Designing a minibinder against the ATP synthase epsilon chain

How can a pair of helices cover an exposed sheet where greasy side chains lie next to charged ones? That is the chemical problem posed by this site on the ATP synthase epsilon chain from Candidatus Pelagibacterales.

Target sequence: MADNIHLEIVTPKQVAYSKSVDSVVVSGIEGDMEIFKDHISLITFLKPGKIIAKSGNDSDTFFSTGGTVEFSNNKLSILLDNFFDSTAFQSEELQKLKQNAEKKLNNKEISDEEVYLNNQIIEQINNLKS

Starting binder, 69 residues: GLSPEALATLESVIEAMARAALEEEAGVSEEIRDRFFDIAIRILRRLGVDITREELREAVREEYERERQ

At the start, the binder's first helix runs past target Phe45, Asp81, Pro12 and Lys13. Its second lies across target Val10, Leu79, Thr68 and Ile43, with arginines reaching target Glu8 and Glu70. Both chains have an Ile43; throughout, residues belong to the binder unless marked as the target's.

Each step applies one or more swaps to the current lead, the best design so far. All structures and outcomes are a model's predictions, not laboratory measurements.

1. What does Leu2→Met do in the loop before the first helix? Prediction: binding is improved, and this design becomes the current lead. Neither side chain keeps a lasting contact with the target, so the contacts do not explain the gain.

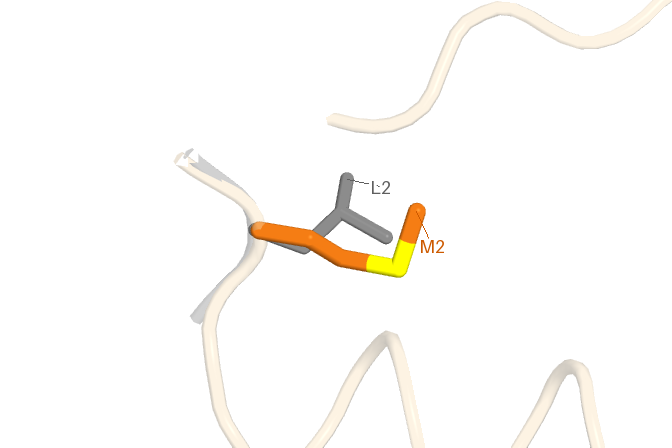
Leu2→Met, with the old side chain gray and the new one orange; target residues, blue in close-ups, are too distant to appear here. Each close-up shows one of several predicted models, with close polar atoms joined by dashes; the text goes by what most predictions agree on, which may be fewer bonds.

2. What follows from Ile39→Val and Leu47→Gly, both in the second helix? Prediction: the effect is negative, and the current lead stays. Val39 still rests on target Leu79 but no longer reaches target Val10. Gly47 gives up target Ile43, as does the binder's own Ile43. Thinner hydrophobic cover is a likely cause, though neither swap is tested alone.

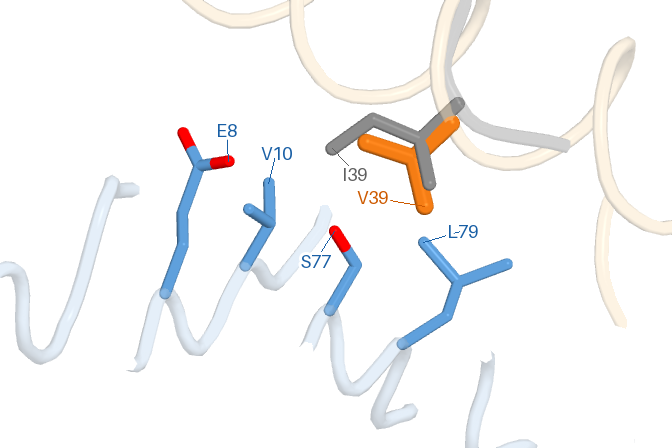
Ile39→Val beside target Glu8, Val10, Ser77 and Leu79.

3. How does Ile43→Met fare in the second helix? Prediction: binding is essentially unchanged, so isoleucine stays. Methionine keeps the contacts with target Ile43, Thr68, Glu70 and Leu79 and extends to target Val69 and Ser77. Arg42 settles against target Glu70, while Arg46 loses its hydrogen bond to target Ser72. The wider reach brings no clear benefit.

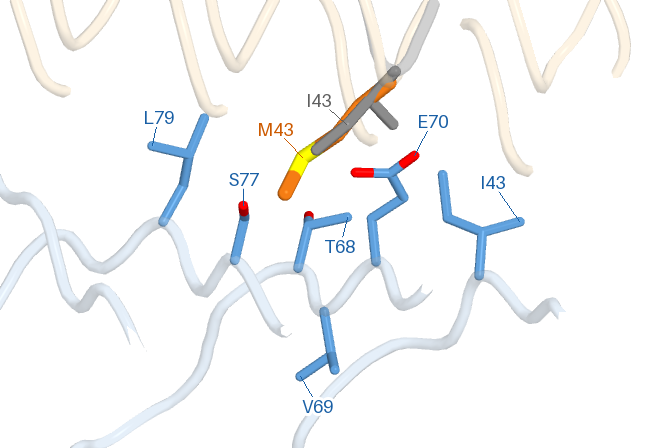
Binder Ile43→Met among target Ile43, Thr68, Val69, Glu70, Ser77 and Leu79.

4. What happens with Ala20→Lys and Glu23→Gln, late in the first helix? Prediction: binding is greatly reduced, and both are dropped. Lys20 touches target Pro12 but leaves target Lys13, which also loses its salt bridges to positions 23 and 24 while gaining a contact with Val28. Ala16 parts from target Asp81. Adding a positive charge and removing a negative one probably makes this region a poor host for the target's lysine.

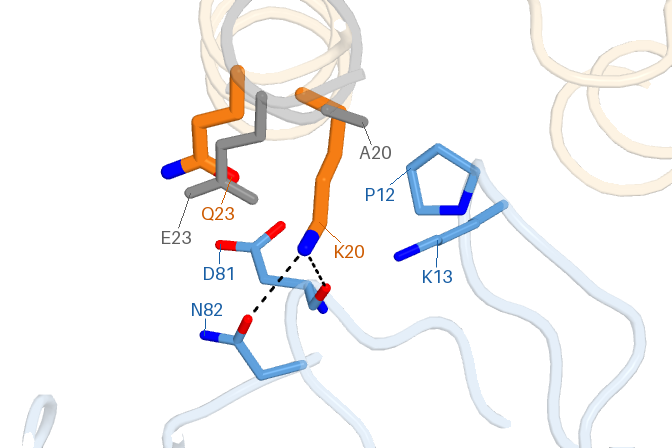
Ala20→Lys and Glu23→Gln near target Pro12, Lys13, Asp81 and Asn82.

5. What is the effect of Val13→Glu in the first helix? Prediction: strongly negative, so valine remains. Valine only grazes target Leu79; glutamate also brushes target Gly67, Thr68 and Asp81. Ile39 gains target Ser77, but Glu5, Ala16 and Met17 lose their packing on the target. A carboxylate confined near a leucine and another acid may push the first helix out of place.

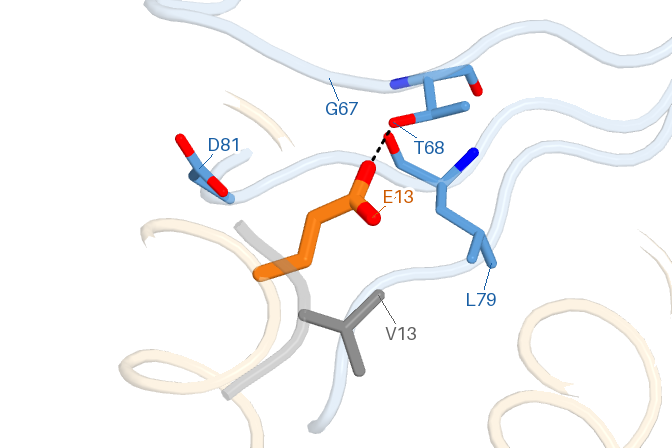
Val13→Glu with target Gly67, Thr68, Leu79 and Asp81.

6. Does Ala40→Gly, in the second helix, make a difference? Prediction: binding is sharply reduced, and alanine stays. Both residues make only glancing contact with target Leu79, though Glu24 loses its salt bridge to target Lys13. The local contacts explain little; glycine's flexibility may destabilize the helix.

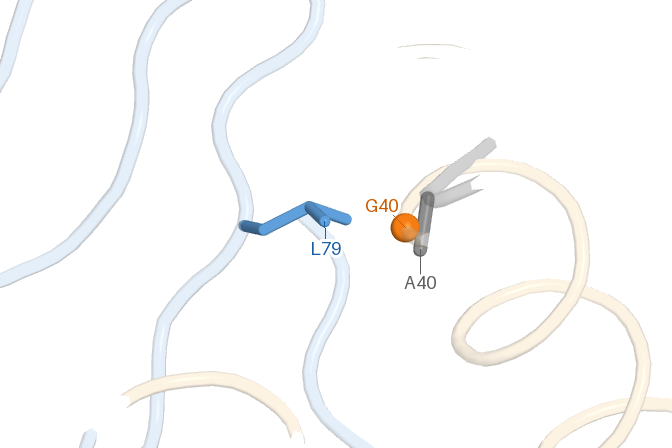
Ala40→Gly next to target Leu79.

7. What about Glu24→Lys in the connecting loop, together with Ala40→Gln? Prediction: a large negative effect, and neither is kept. Lys24 loses both the packing and the salt bridge with target Lys13, as expected for like charges. Gln40 presses on target Leu79, and Thr9 and Leu47 settle against target Phe45. However, Arg19, Ile39 and Arg42 lose their links to target Asp81, Val10 and Ser77, respectively. Repulsion, crowding or both could be responsible.

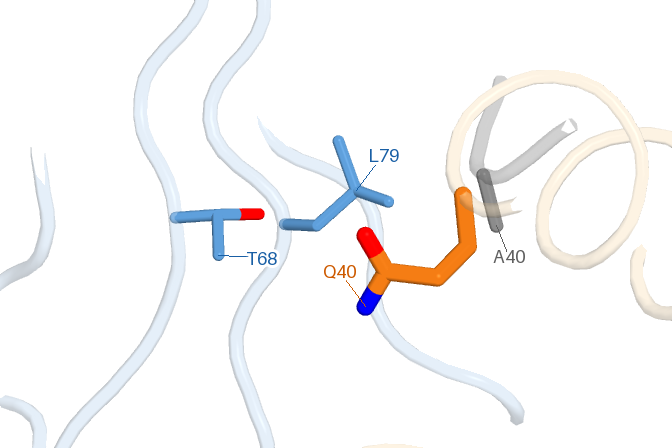
Ala40→Gln beside target Thr68 and Leu79.

8. How does the charge reversal Arg42→Glu play out in the second helix? Prediction: binding is about unchanged, and arginine is retained. The salt bridge to target Glu70 and the hydrogen bond to target Ser77 both disappear. They seem dispensable, perhaps because Arg46 still pairs with target Glu70.

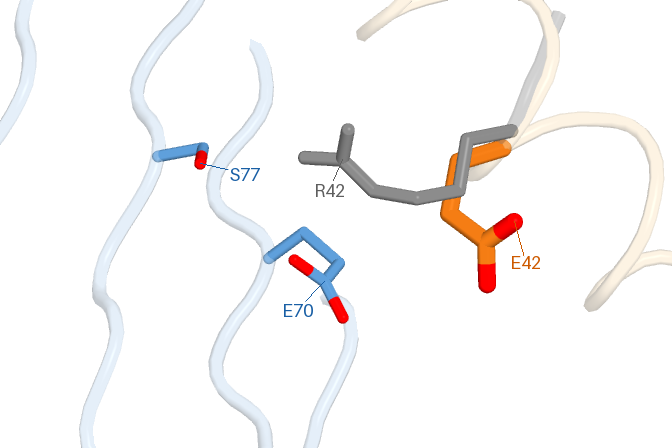
Arg42→Glu with target Glu70 and Ser77.

9. What results when the loop swap Gly27→Lys accompanies Ile43→Met? Prediction: binding is reduced, and the current lead stands. Position 27 stays clear of the target either way. Met43 adds target Ser77, and Arg46 again loses target Ser72. Since methionine alone is neutral in step 3, suspicion falls on Lys27, which may suit the loop's turn less well than glycine.

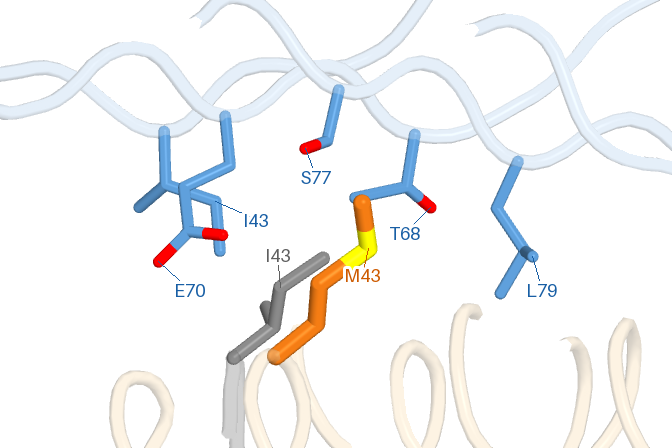
Binder Ile43→Met against target Ile43, Thr68, Glu70, Ser77 and Leu79.

10. What does Arg19→Met do in the first helix? Prediction: the effect is negative, so arginine stays. Its salt bridge with target Asp81 is lost, and uncharged methionine finds no stable contact in exchange. This ion pair appears to matter more than the one made by Arg42.

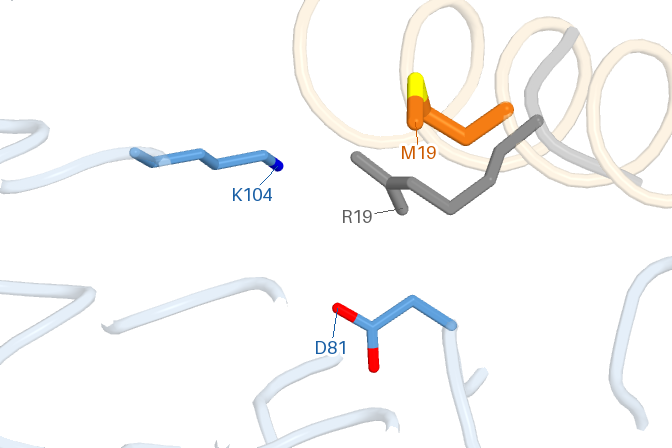
Arg19→Met near target Asp81 and Lys104.

11. How does the design respond to Ala8→Ser, early in the first helix? Prediction: binding is roughly unchanged, and the swap is not adopted. Alanine lies against target Phe45, whereas the more polar serine does not, and Arg46 lets go of target Ser72. Alanine's small contact with the ring seems to contribute little.

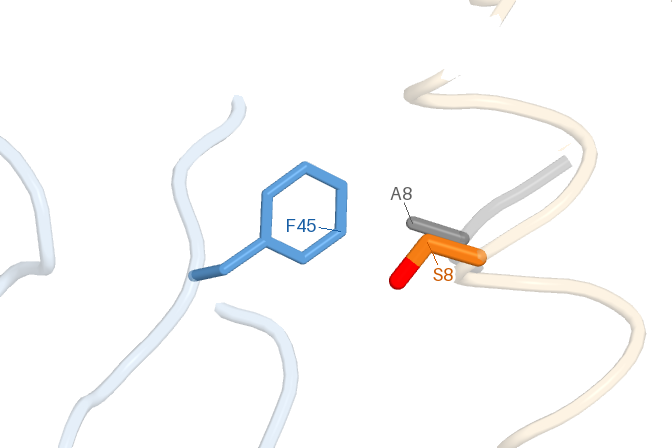
Ala8→Ser beside target Phe45.

12. What comes of Ile43→Val? Prediction: binding is greatly reduced, and isoleucine is kept. Valine still meets target Ile43 and Glu70 but falls short of target Thr68 and Leu79, and Glu24 loses its salt bridge to target Lys13. Taken with the tolerated methionine, this suggests that the position needs enough nonpolar length to reach across the sheet.

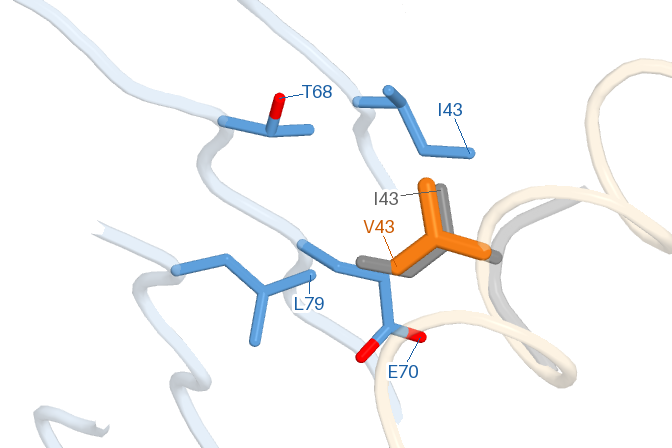
Binder Ile43→Val with target Ile43, Thr68, Glu70 and Leu79.

13. Does Glu5→Ser matter at the start of the first helix? Prediction: a negative effect, and the current lead is retained. Both residues lean on target Phe45. Arg46 loses its hydrogen bond to target Ser72, but that also happens in neutral steps, so the contacts offer no clear reason.

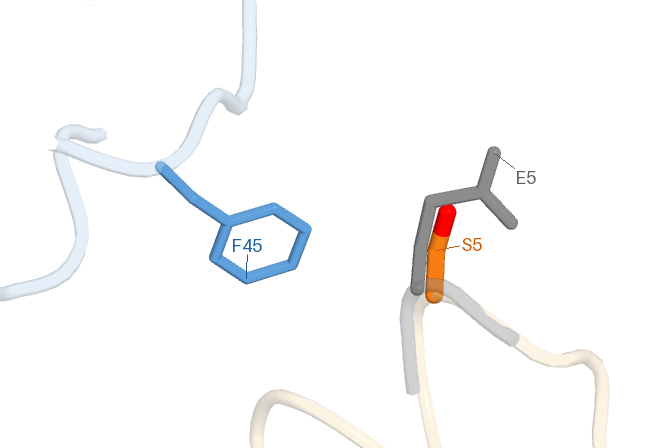
Glu5→Ser next to target Phe45.

14. What happens with Ala16→Arg, midway along the first helix? Prediction: binding is steeply reduced, so alanine remains. Arg16 keeps alanine's contact with target Asp81 and adds a salt bridge to it, while Arg19 loses its own. One ion pair merely replaces another, and the bulky side chain probably crowds a close approach between the chains.

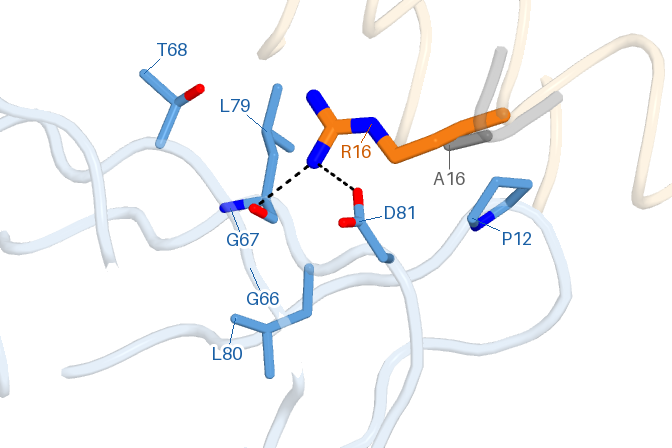
Ala16→Arg among target Pro12, Gly66, Gly67, Thr68, Leu79, Leu80 and Asp81.

15. What happens with Ala8→Arg? Prediction: binding is improved, and Arg8 joins Met2 in the current lead. Like alanine, arginine rests on target Phe45, while Arg46 loses its bond to target Ser72. A long side chain with a positive tip may suit the aromatic ring better, although no new partner appears to confirm this.

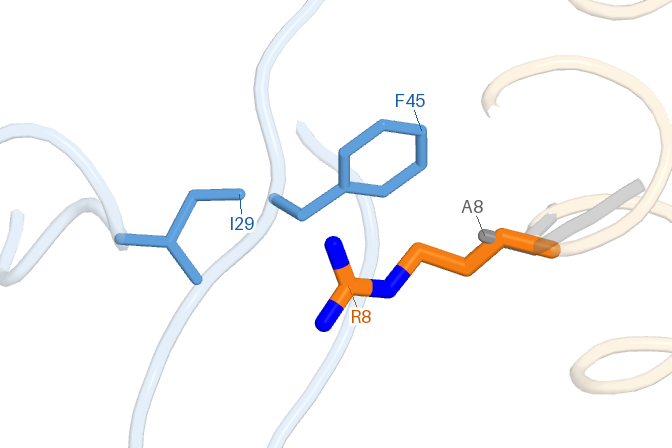
Ala8→Arg near target Ile29 and Phe45.

16. How do Thr9→Tyr and Met17→Phe fare together in the first helix? Prediction: the effect is strongly negative, and both are discarded. Tyr9 sits firmly against target Phe45 and Thr68, which threonine only skims in the current lead. Phe17 loosens the contact with target Pro12, Arg8 leaves target Phe45, and Leu47 leaves target Ile43. Either ring may be too bulky for its place.

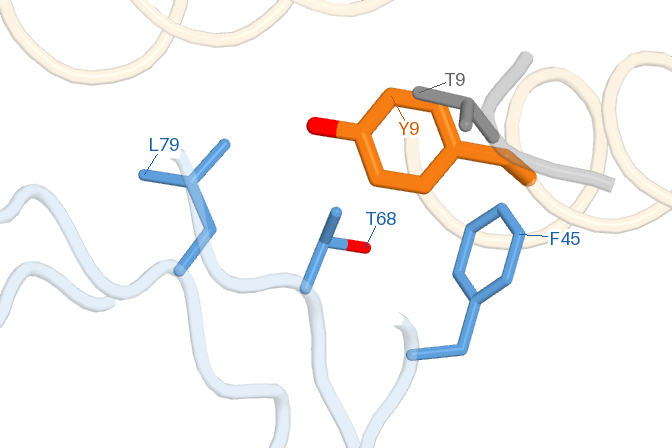
Thr9→Tyr with target Phe45, Thr68 and Leu79.

17. What if Thr9→Tyr is paired with Leu47→Val? Prediction: binding is again greatly reduced, and neither is kept. Tyr9 makes the same contacts, and Val47, like leucine, touches target Ile43. The contacts do not account for the drop. Tyrosine is the shared suspect in these two steps, but it is not tested alone.

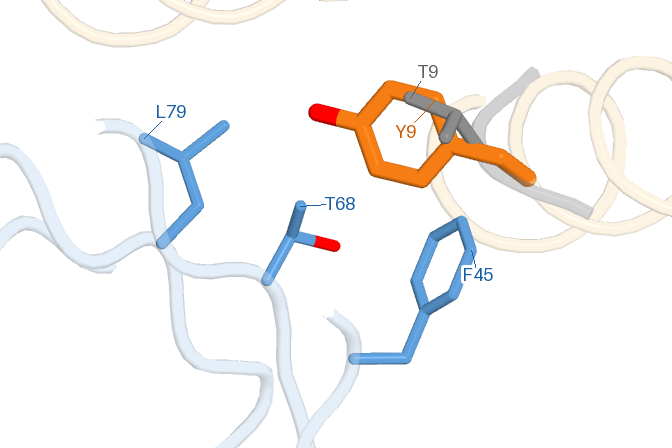
Thr9→Tyr beside target Phe45, Thr68 and Leu79.

18. What does Ile32→Leu do near the start of the second helix? Prediction: a large negative effect, so isoleucine stays. Both isomers lie against target Lys13 and Gln14, leaving the result unexplained by contact partners. The position of the side chain's branch may matter for the fit.

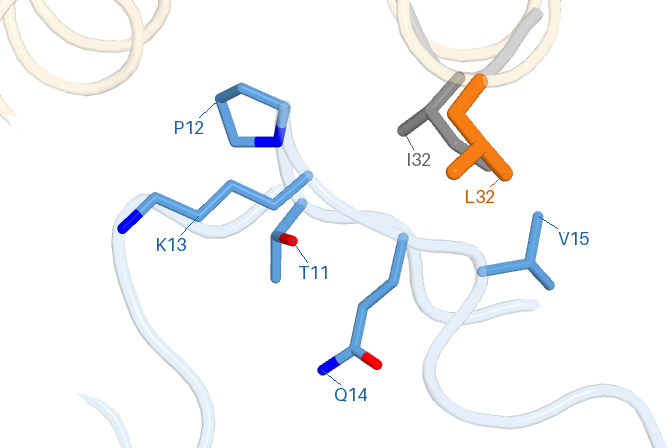
Ile32→Leu alongside target Thr11, Pro12, Lys13, Gln14 and Val15.

19. What follows from Glu5→Arg and Thr9→Val in the first helix? Prediction: binding is improved, and both enter the current lead. Position 5 trades its contact with target Phe45 for a hydrogen bond to the backbone of target Ile43. Val9 turns threonine's light touch on target Phe45 into steady packing, while binder Ile43 loses target Leu79. Replacing a hydroxyl with a methyl plausibly suits the ring, and arginine's reach may add an anchor, but their contributions cannot be separated.

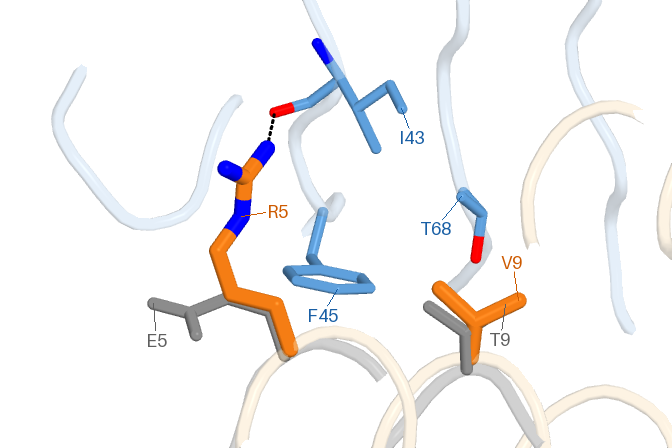
Glu5→Arg and Thr9→Val with target Ile43, Phe45 and Thr68.

The best design overall carries Leu2→Met, Glu5→Arg, Ala8→Arg and Thr9→Val. Its predicted binding is greatly improved over the start, and its interface is modelled with confidence.

Final sequence: GMSPRALRVLESVIEAMARAALEEEAGVSEEIRDRFFDIAIRILRRLGVDITREELREAVREEYERERQ

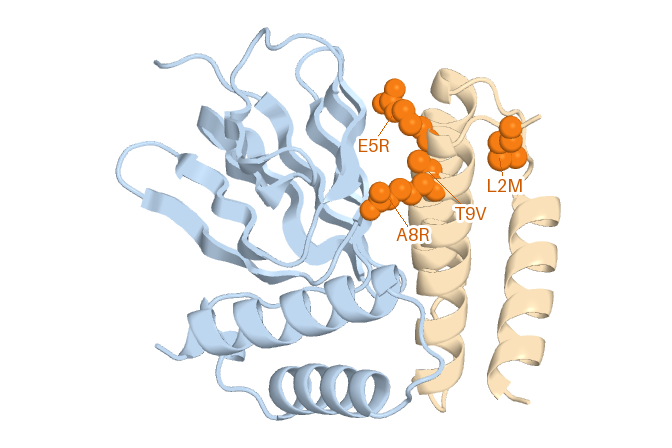
The final complex, with the target pale blue, the binder pale orange and the side chains that differ from the start as orange spheres.

What does this target want from a binder? The predictions favor a hydrophobic second helix, with Phe36, Ile39, Ile43 and Leu47 covering target Val10, Leu79 and Ile43, although Phe36 is never varied. Position 43 accepts isoleucine or methionine but fares badly as valine, and position 32 prefers isoleucine to leucine. Around target Phe45, the favored arrangement is Arg8 with a compact nonpolar Val9, plus Arg5 reaching the target backbone.

For charge, the predictions favor Arg19 opposite target Asp81 and acidic residues at 23 and 24 beside target Lys13, though the evidence for those acids comes from paired swaps. The salt bridge from Arg42 appears optional. The predictions argue against an acid at 13, arginine at 16 and glycine at 40 and, less directly, against tyrosine at 9 and lysine at 20, 24 or 27.